The target is ribosome-binding factor A from a Planctomycetota bacterium.

Target sequence: MGERNNRRPDRKTLQLCKQVQHALTFALPETGSDSLLDAYIDEVQPAPDASRLLVSVRTQGDPLEVMQALHANTSRLRSAVAEAITRRKAPELAFQVL

Starting minibinder: RLERYGLRADREVFENGDGLTVLLIVYPADQPLRGDLELNFYLAVPVDPGAPDLPAAIERSAEELERLADAMAPLLARFVERARQ

Co-folded model of the target and the binder:
Amino acid sequence: MGERNNRRPDRKTLQLCKQVQHALTFALPETGSDSLLDAYIDEVQPAPDASRLLVSVRTQGDPLEVMQALHANTSRLRSAVAEAITRRKAPELAFQVL
Amino acid sequence: RLERYGLRADREVFENGDGLTVLLIVYPADQPLRGDLELNFYLAVPVDPGAPDLPAAIERSAEELERLADAMAPLLARFVERARQ
Repeated sequence: MGERNNRRPDRKTLQLCKQVQHALTFALPETGSDSLLDAYIDEVQPAPDASRLLVSVRTQGDPLEVMQALHANTSRLRSAVAEAITRRKAPELAFQVL
Repeated sequence: RLERYGLRADREVFENGDGLTVLLIVYPADQPLRGDLELNFYLAVPVDPGAPDLPAAIERSAEELERLADAMAPLLARFVERARQ
């Protein structure tokens, strides 16, 4: 049955996305990465459900450097998300840089 | 180019919300997909599901992600090396 029926995320999943966006907004500067200082979280969406989220990041800097920094810091970012939300386990994070 | 760095990539395409997402999962070639979840790197781009030629739009997006993964490959390989020490 794969992922066919995930077109319409429920309200709890959308609320999770908002919580994750808020948590990541504060977590980015805490990474200490210079590449992430001018980046910000534009949107968080299910990808395709609550177990893996698509994080859209915008930057005035080099998108390649930002993407690399995001992946280098994924563990820290997921830990910050887990701490900020009321869930036992943070979702997997997929990234795009706009 | 990923193969030169000991990496492999798999593509997923799925619907999320009102959109369509192309996802590339980059991982070490010497293990099964998601063998060590911390070594899976997820790159994604949304695609307009209303695009006039949707299959072509998906393919263009996948090619863009592949080029990005190729550019990132040396760094990702170094991250894998450090994580395994």

All structures here were computed, so every effect on binding is a prediction rather than a measurement.

The first step was L33G, at a binder loop leucine that had no stable contact with the target. The ranking was essentially unchanged, and the starting design remained the baseline. Glycine made no lasting contact either, so this side chain probably mattered little to the interface.

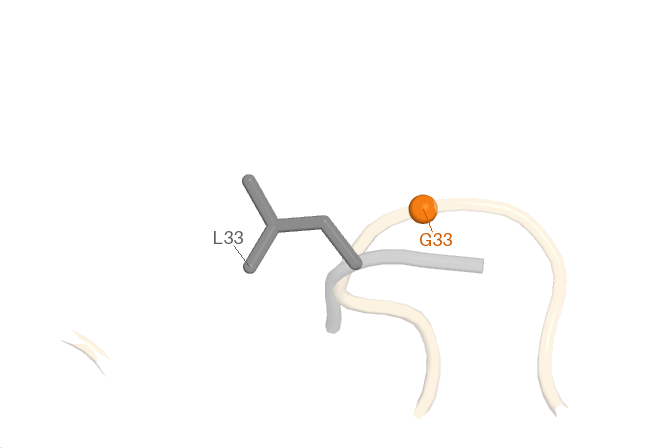
L33G, with no target residue near enough to draw; close-ups show the old side chain in gray, the new one in orange and target residues in blue. Only one of the repeated predictions is pictured each time, with dashes for its possible hydrogen bonds; some don't hold up in repeat predictions, and the text doesn't count them.

Next came E12W, on the binder's first strand, where the glutamate formed a salt bridge with target R52. The result was a predicted loss. The variant could not be placed reliably on the target, but a reasonable inference is that a bulky, neutral ring was a poor substitute for the charge pair.

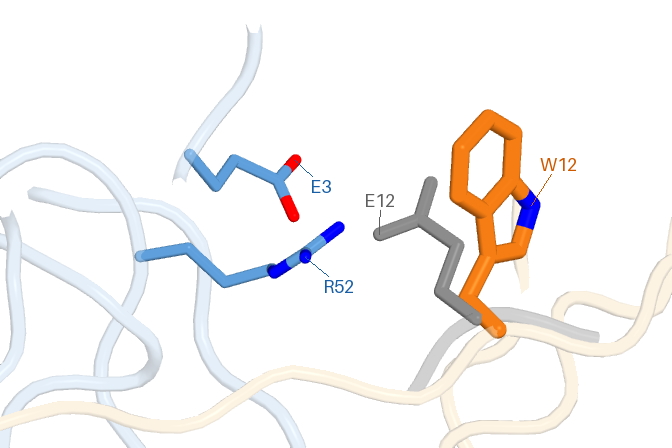
E12W, shown with target E3 and R52.

L75V shortened a binder helix residue that rested against target Q68. It ranked level with the baseline and was not kept. Valine still reached Q68, which suggests that a smaller hydrophobic side chain was enough here.

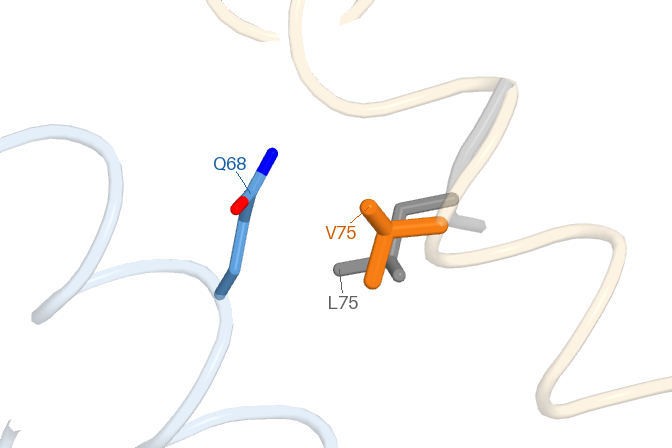
L75V beside target Q68.

F14R replaced a first-strand phenylalanine that lay against A47 and P48 in a target loop. This mutation ranked far lower. No dependable binding arrangement emerged, though alanine and proline offer a nonpolar surface that probably suited an aromatic ring much better than a charged arginine.

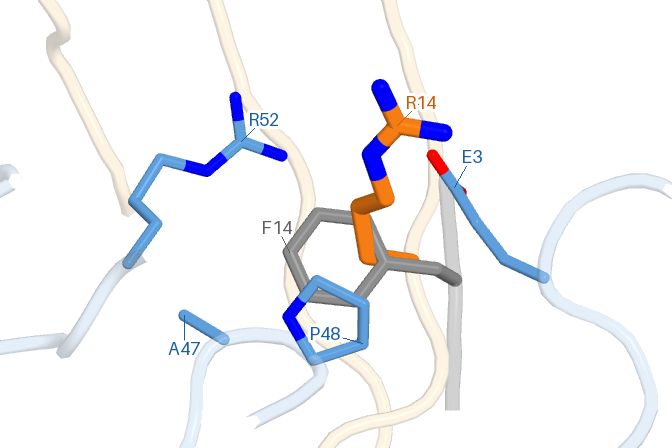
F14R with target E3, A47, P48 and R52.

G35R put a long, positive side chain on a binder loop glycine that had no persistent target contact. It brought a large predicted gain and became the baseline. R35 packed against target E92, formed a salt bridge with it, and hydrogen-bonded to target S51, including its backbone. Binder Y42 also gained a hydrogen bond to E92, while binder N16 lost its bond to the backbone of target P46. The new polar network apparently outweighed both that loss and the nearby positive charge of target R52.

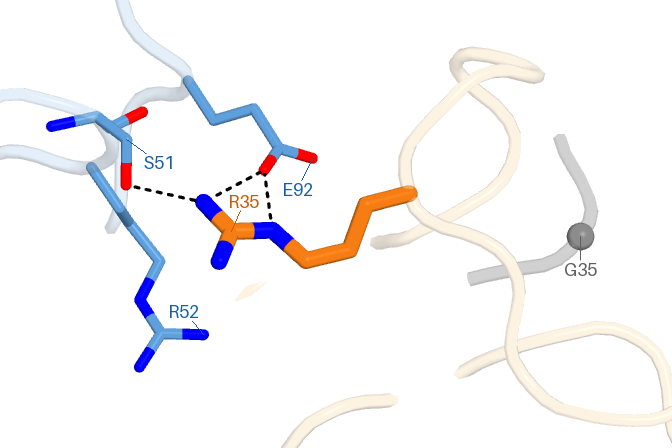
G35R with target S51, R52 and E92.

The following step, M72F, changed a binder helix methionine that nestled against target M67, Q68 and H71. The predicted loss was large. Phenylalanine packed against target L64 instead, and the binder shifted. Some contacts formed elsewhere, but binder R35 lost part of its network and binder E38 lost a salt bridge to target R78. A flexible methionine likely fitted this helical surface in a way that a rigid ring could not.

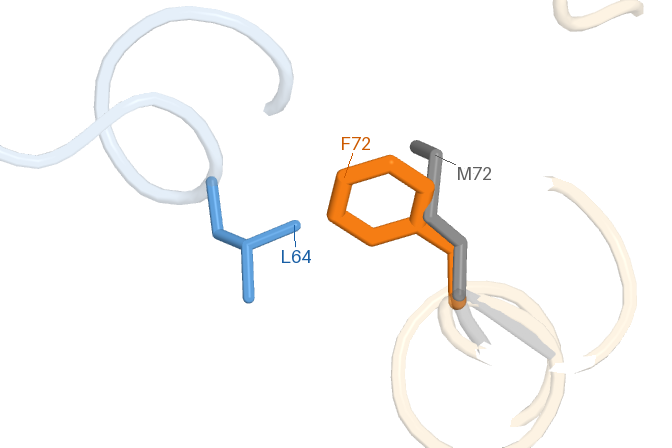
M72F next to target L64.

E12R and F14L were tried together, altering the binder's salt bridge to target R52 and its packing against target A47 and P48. The pair ranked far below the baseline. The binder sat in a different orientation, with R12 only grazing target Q96 and L14 brushing target L54, M67, F95 and Q96. Reversing the charge opposite R52 and removing the ring were both plausible causes, and this step could not separate them.

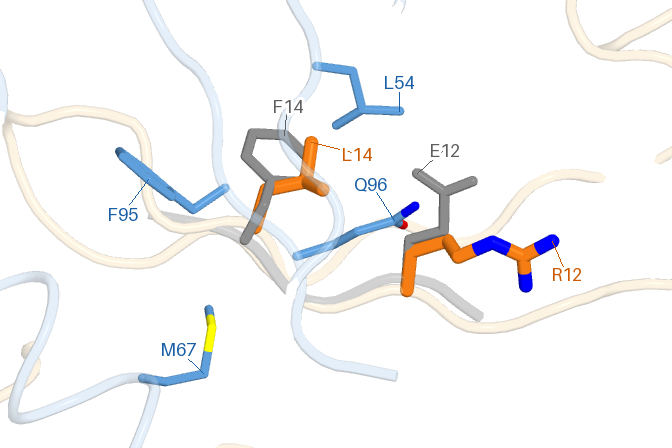
E12R and F14L with target L54, M67, F95 and Q96.

Another step combined E15Q with Y42F. Binder E15 had only glancing contact with target N5 and N6. Binder Y42, on the third strand, packed against target R52, E92, L93 and A94, hydrogen-bonded to E92, and used its backbone to bond to target H71 and F95. A large predicted loss followed. F42 kept the backbone bonds and most of the packing but lacked the bond to E92, Q15 had no stable contact, and binder R35 lost its bonds to target S51. The tyrosine hydroxyl may have helped organize this polar patch, although E15Q could also have contributed.

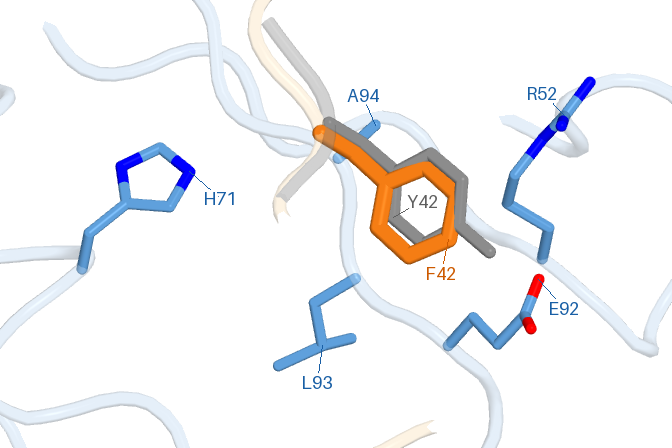
Y42F among target R52, H71, E92, L93 and A94.

L37S and G50R changed two binder loop residues, neither in regular contact with the target. This variant ranked lower. S37 lightly touched target E92, and R50 found no steady partner. Binder D36 gained salt bridges to target R78 and K89, while binder E38 lost its bridge to R78 and binder R35 gave up some contacts. That mixed exchange did not clearly explain the result.

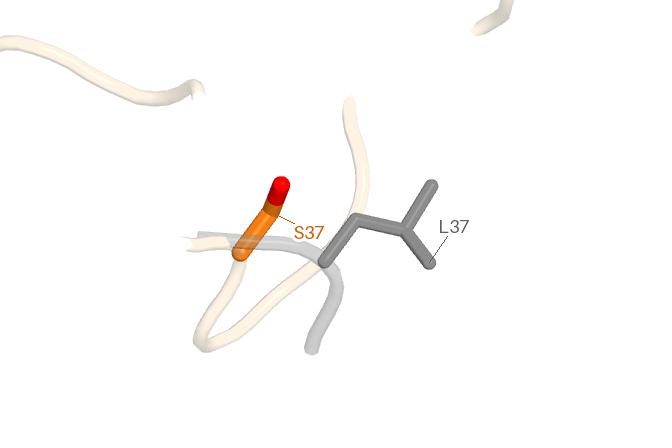
L37S, with no target residue close enough to show.

T21Y enlarged a second-strand threonine that only just reached target L54. It ranked higher and was carried forward alongside G35R. The tyrosine packed against L54 and hydrogen-bonded to target Q45. Binder N16 recovered its bond to target P46, and binder D18 bonded to Q45 while approaching the like charge of target E43. Binder R35 lost its bonds to target S51 and its packing against target E92. Tyrosine probably suited the site by offering a ring to the leucine and a polar tip to the glutamine.

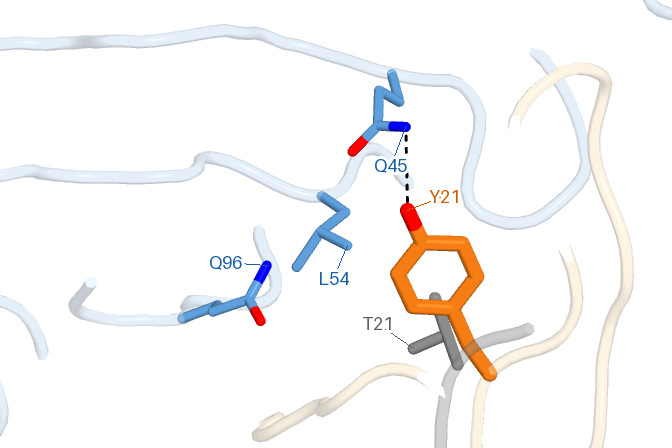
T21Y with target Q45, L54 and Q96.

On the same binder strand, L23P replaced a leucine that leaned on target R52. The mutation produced a large predicted loss, and the complex could not be modelled with confidence. Proline lacks a backbone NH and fits poorly within a sheet, so it may have disrupted the strand as well as the contact.

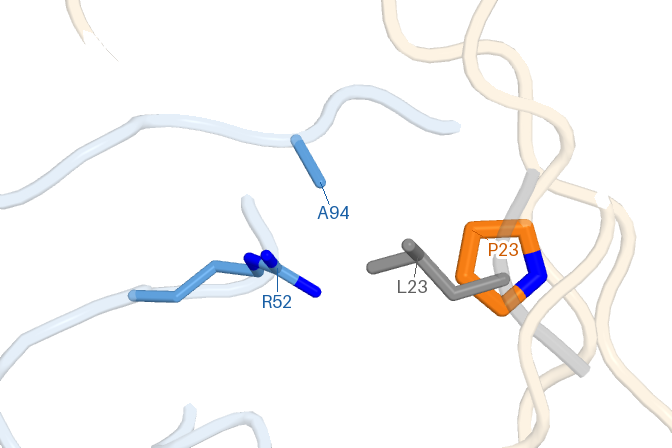
L23P near target R52 and A94.

Y21S exchanged the binder tyrosine that contacted target Q45 and L54 for a small polar residue. It ranked below the baseline. Serine hydrogen-bonded to target Q96 instead, and binder N16 switched from target P46 to Q45. Since both serine and threonine trailed tyrosine, the ring's reach and packing probably mattered more than simply having a hydroxyl.

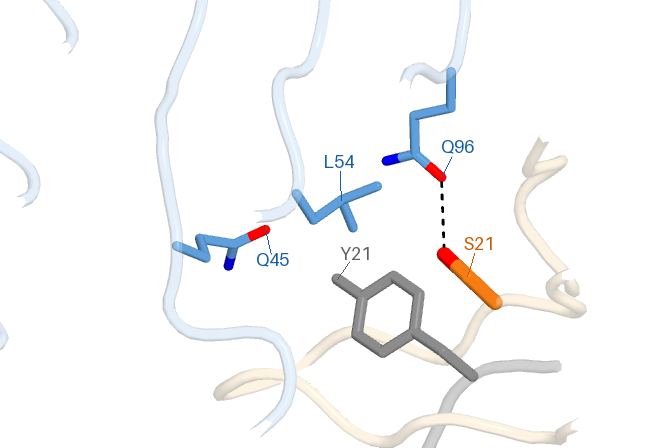
Y21S with target Q45, L54 and Q96.

L37S was then paired with L43T. Binder L37 still had no stable target contact, while L43, on the third strand, packed against target M67. Together they gave a predicted gain, and both joined the baseline. T43 hydrogen-bonded to the backbone of target F95, and S37 brushed target E92. Binder D36 again formed salt bridges with target R78 and K89, as the bridges from binder E15 to target R7 and binder E38 to R78 disappeared. Those D36 bridges had also appeared in the lower-ranked L37S and G50R variant, so they did not guarantee a gain. The threonine bond may have reinforced the strand pairing, but neither mutation was tested alone.

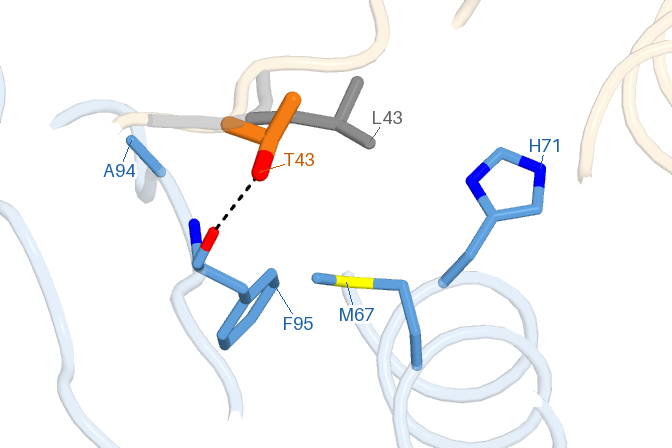
L43T with target M67, H71, A94 and F95.

D18K and V45A came next. Binder D18 packed against and hydrogen-bonded to target Q45, close to the negative target E43, and binder V45 rested on target Q96. There was no appreciable predicted change, so the baseline stood. K18 formed a salt bridge with E43 and still packed against Q45, whereas A45 hardly reached Q96. Better charge pairing may have been offset by poorer packing, or neither may have mattered much.

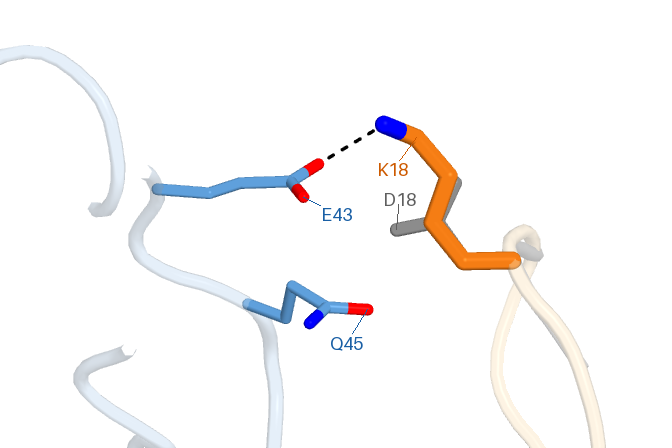
D18K beside target E43 and Q45.

E15D and R35K each preserved a charge. Binder E15 only skimmed target R4, R7 and P48, and by now binder R35 made just a light contact with target E92. The variant ranked about even and was not adopted. D15 grazed R7 and P48, and K35 grazed E92. With such marginal contacts in this baseline, similar side chains could apparently stand in.

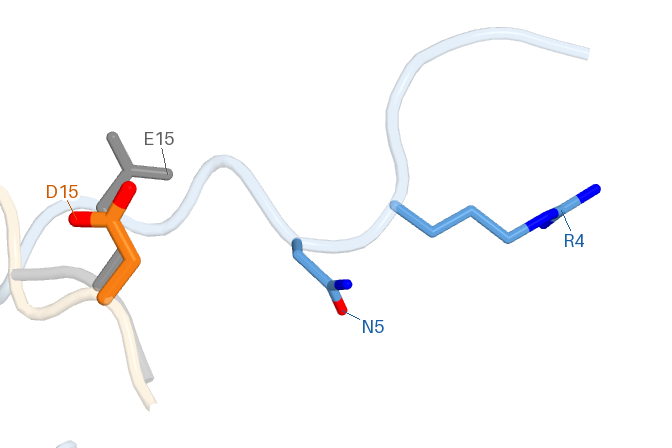
E15D with target R4 and N5.

T43F and L75F introduced rings where binder T43 bonded to the backbone of target F95 and binder L75 lay against target Q68 and H71. The ranking held roughly steady, leaving the baseline in place. F43 packed against target M67 and H71, and F75 against target Q68 and A72, but binder F41 and L68 lost their packing against M67. The new contacts seemed to replace existing ones with little net benefit.

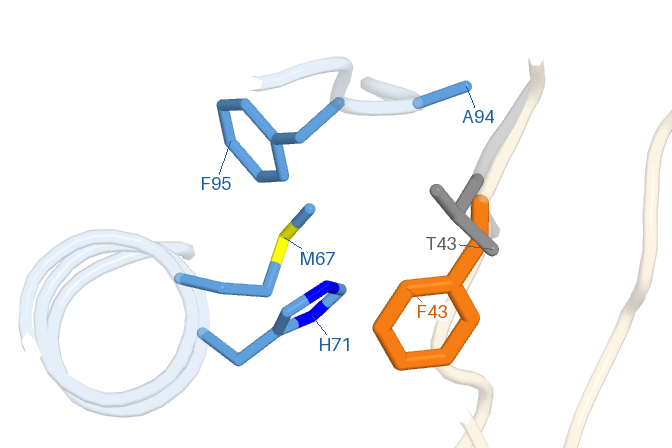
T43F with target M67, H71, A94 and F95.

The best design overall carried T21Y, G35R, L37S and L43T, and it ranked far higher than the start, with a confidently predicted interface.

Final sequence: RLERYGLRADREVFENGDGLYVLLIVYPADQPLRRDSELNFYTAVPVDPGAPDLPAAIERSAEELERLADAMAPLLARFVERARQ

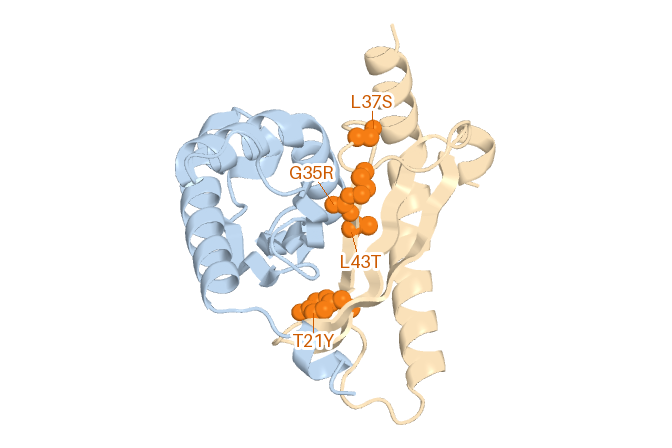
The whole final complex, with the target in pale blue, the binder in pale orange and side chains that differ from the start as orange spheres.

For this target, the predictions favored a binder strand paired with the backbone of target F95, supported by well-matched side chains. On the binder's sheet, that meant an acidic residue at 12 for target R52, phenylalanine at 14 for target A47 and P48, and tyrosine at 21 to span target Q45 and L54. Leucine at 23 covered R52, and tyrosine at 42 supplied both packing and a hydrogen bond to target E92. In the binder loop, a positive residue at 35 was favored over glycine, and D36 paired with target R78 and K89. The binder helix presented hydrophobic side chains, centered on a flexible M72, to target L64, M67, Q68 and H71.

Binder positions 33 and 75 tolerated the substitutions tried, as did 43 within paired mutations. The predictions argued against tryptophan at 12, arginine at 14, a small residue at 21, proline at 23 and phenylalanine at 72. On the less certain evidence of paired mutations, they also favored keeping the negative charge at 12 and the hydroxyl at 42.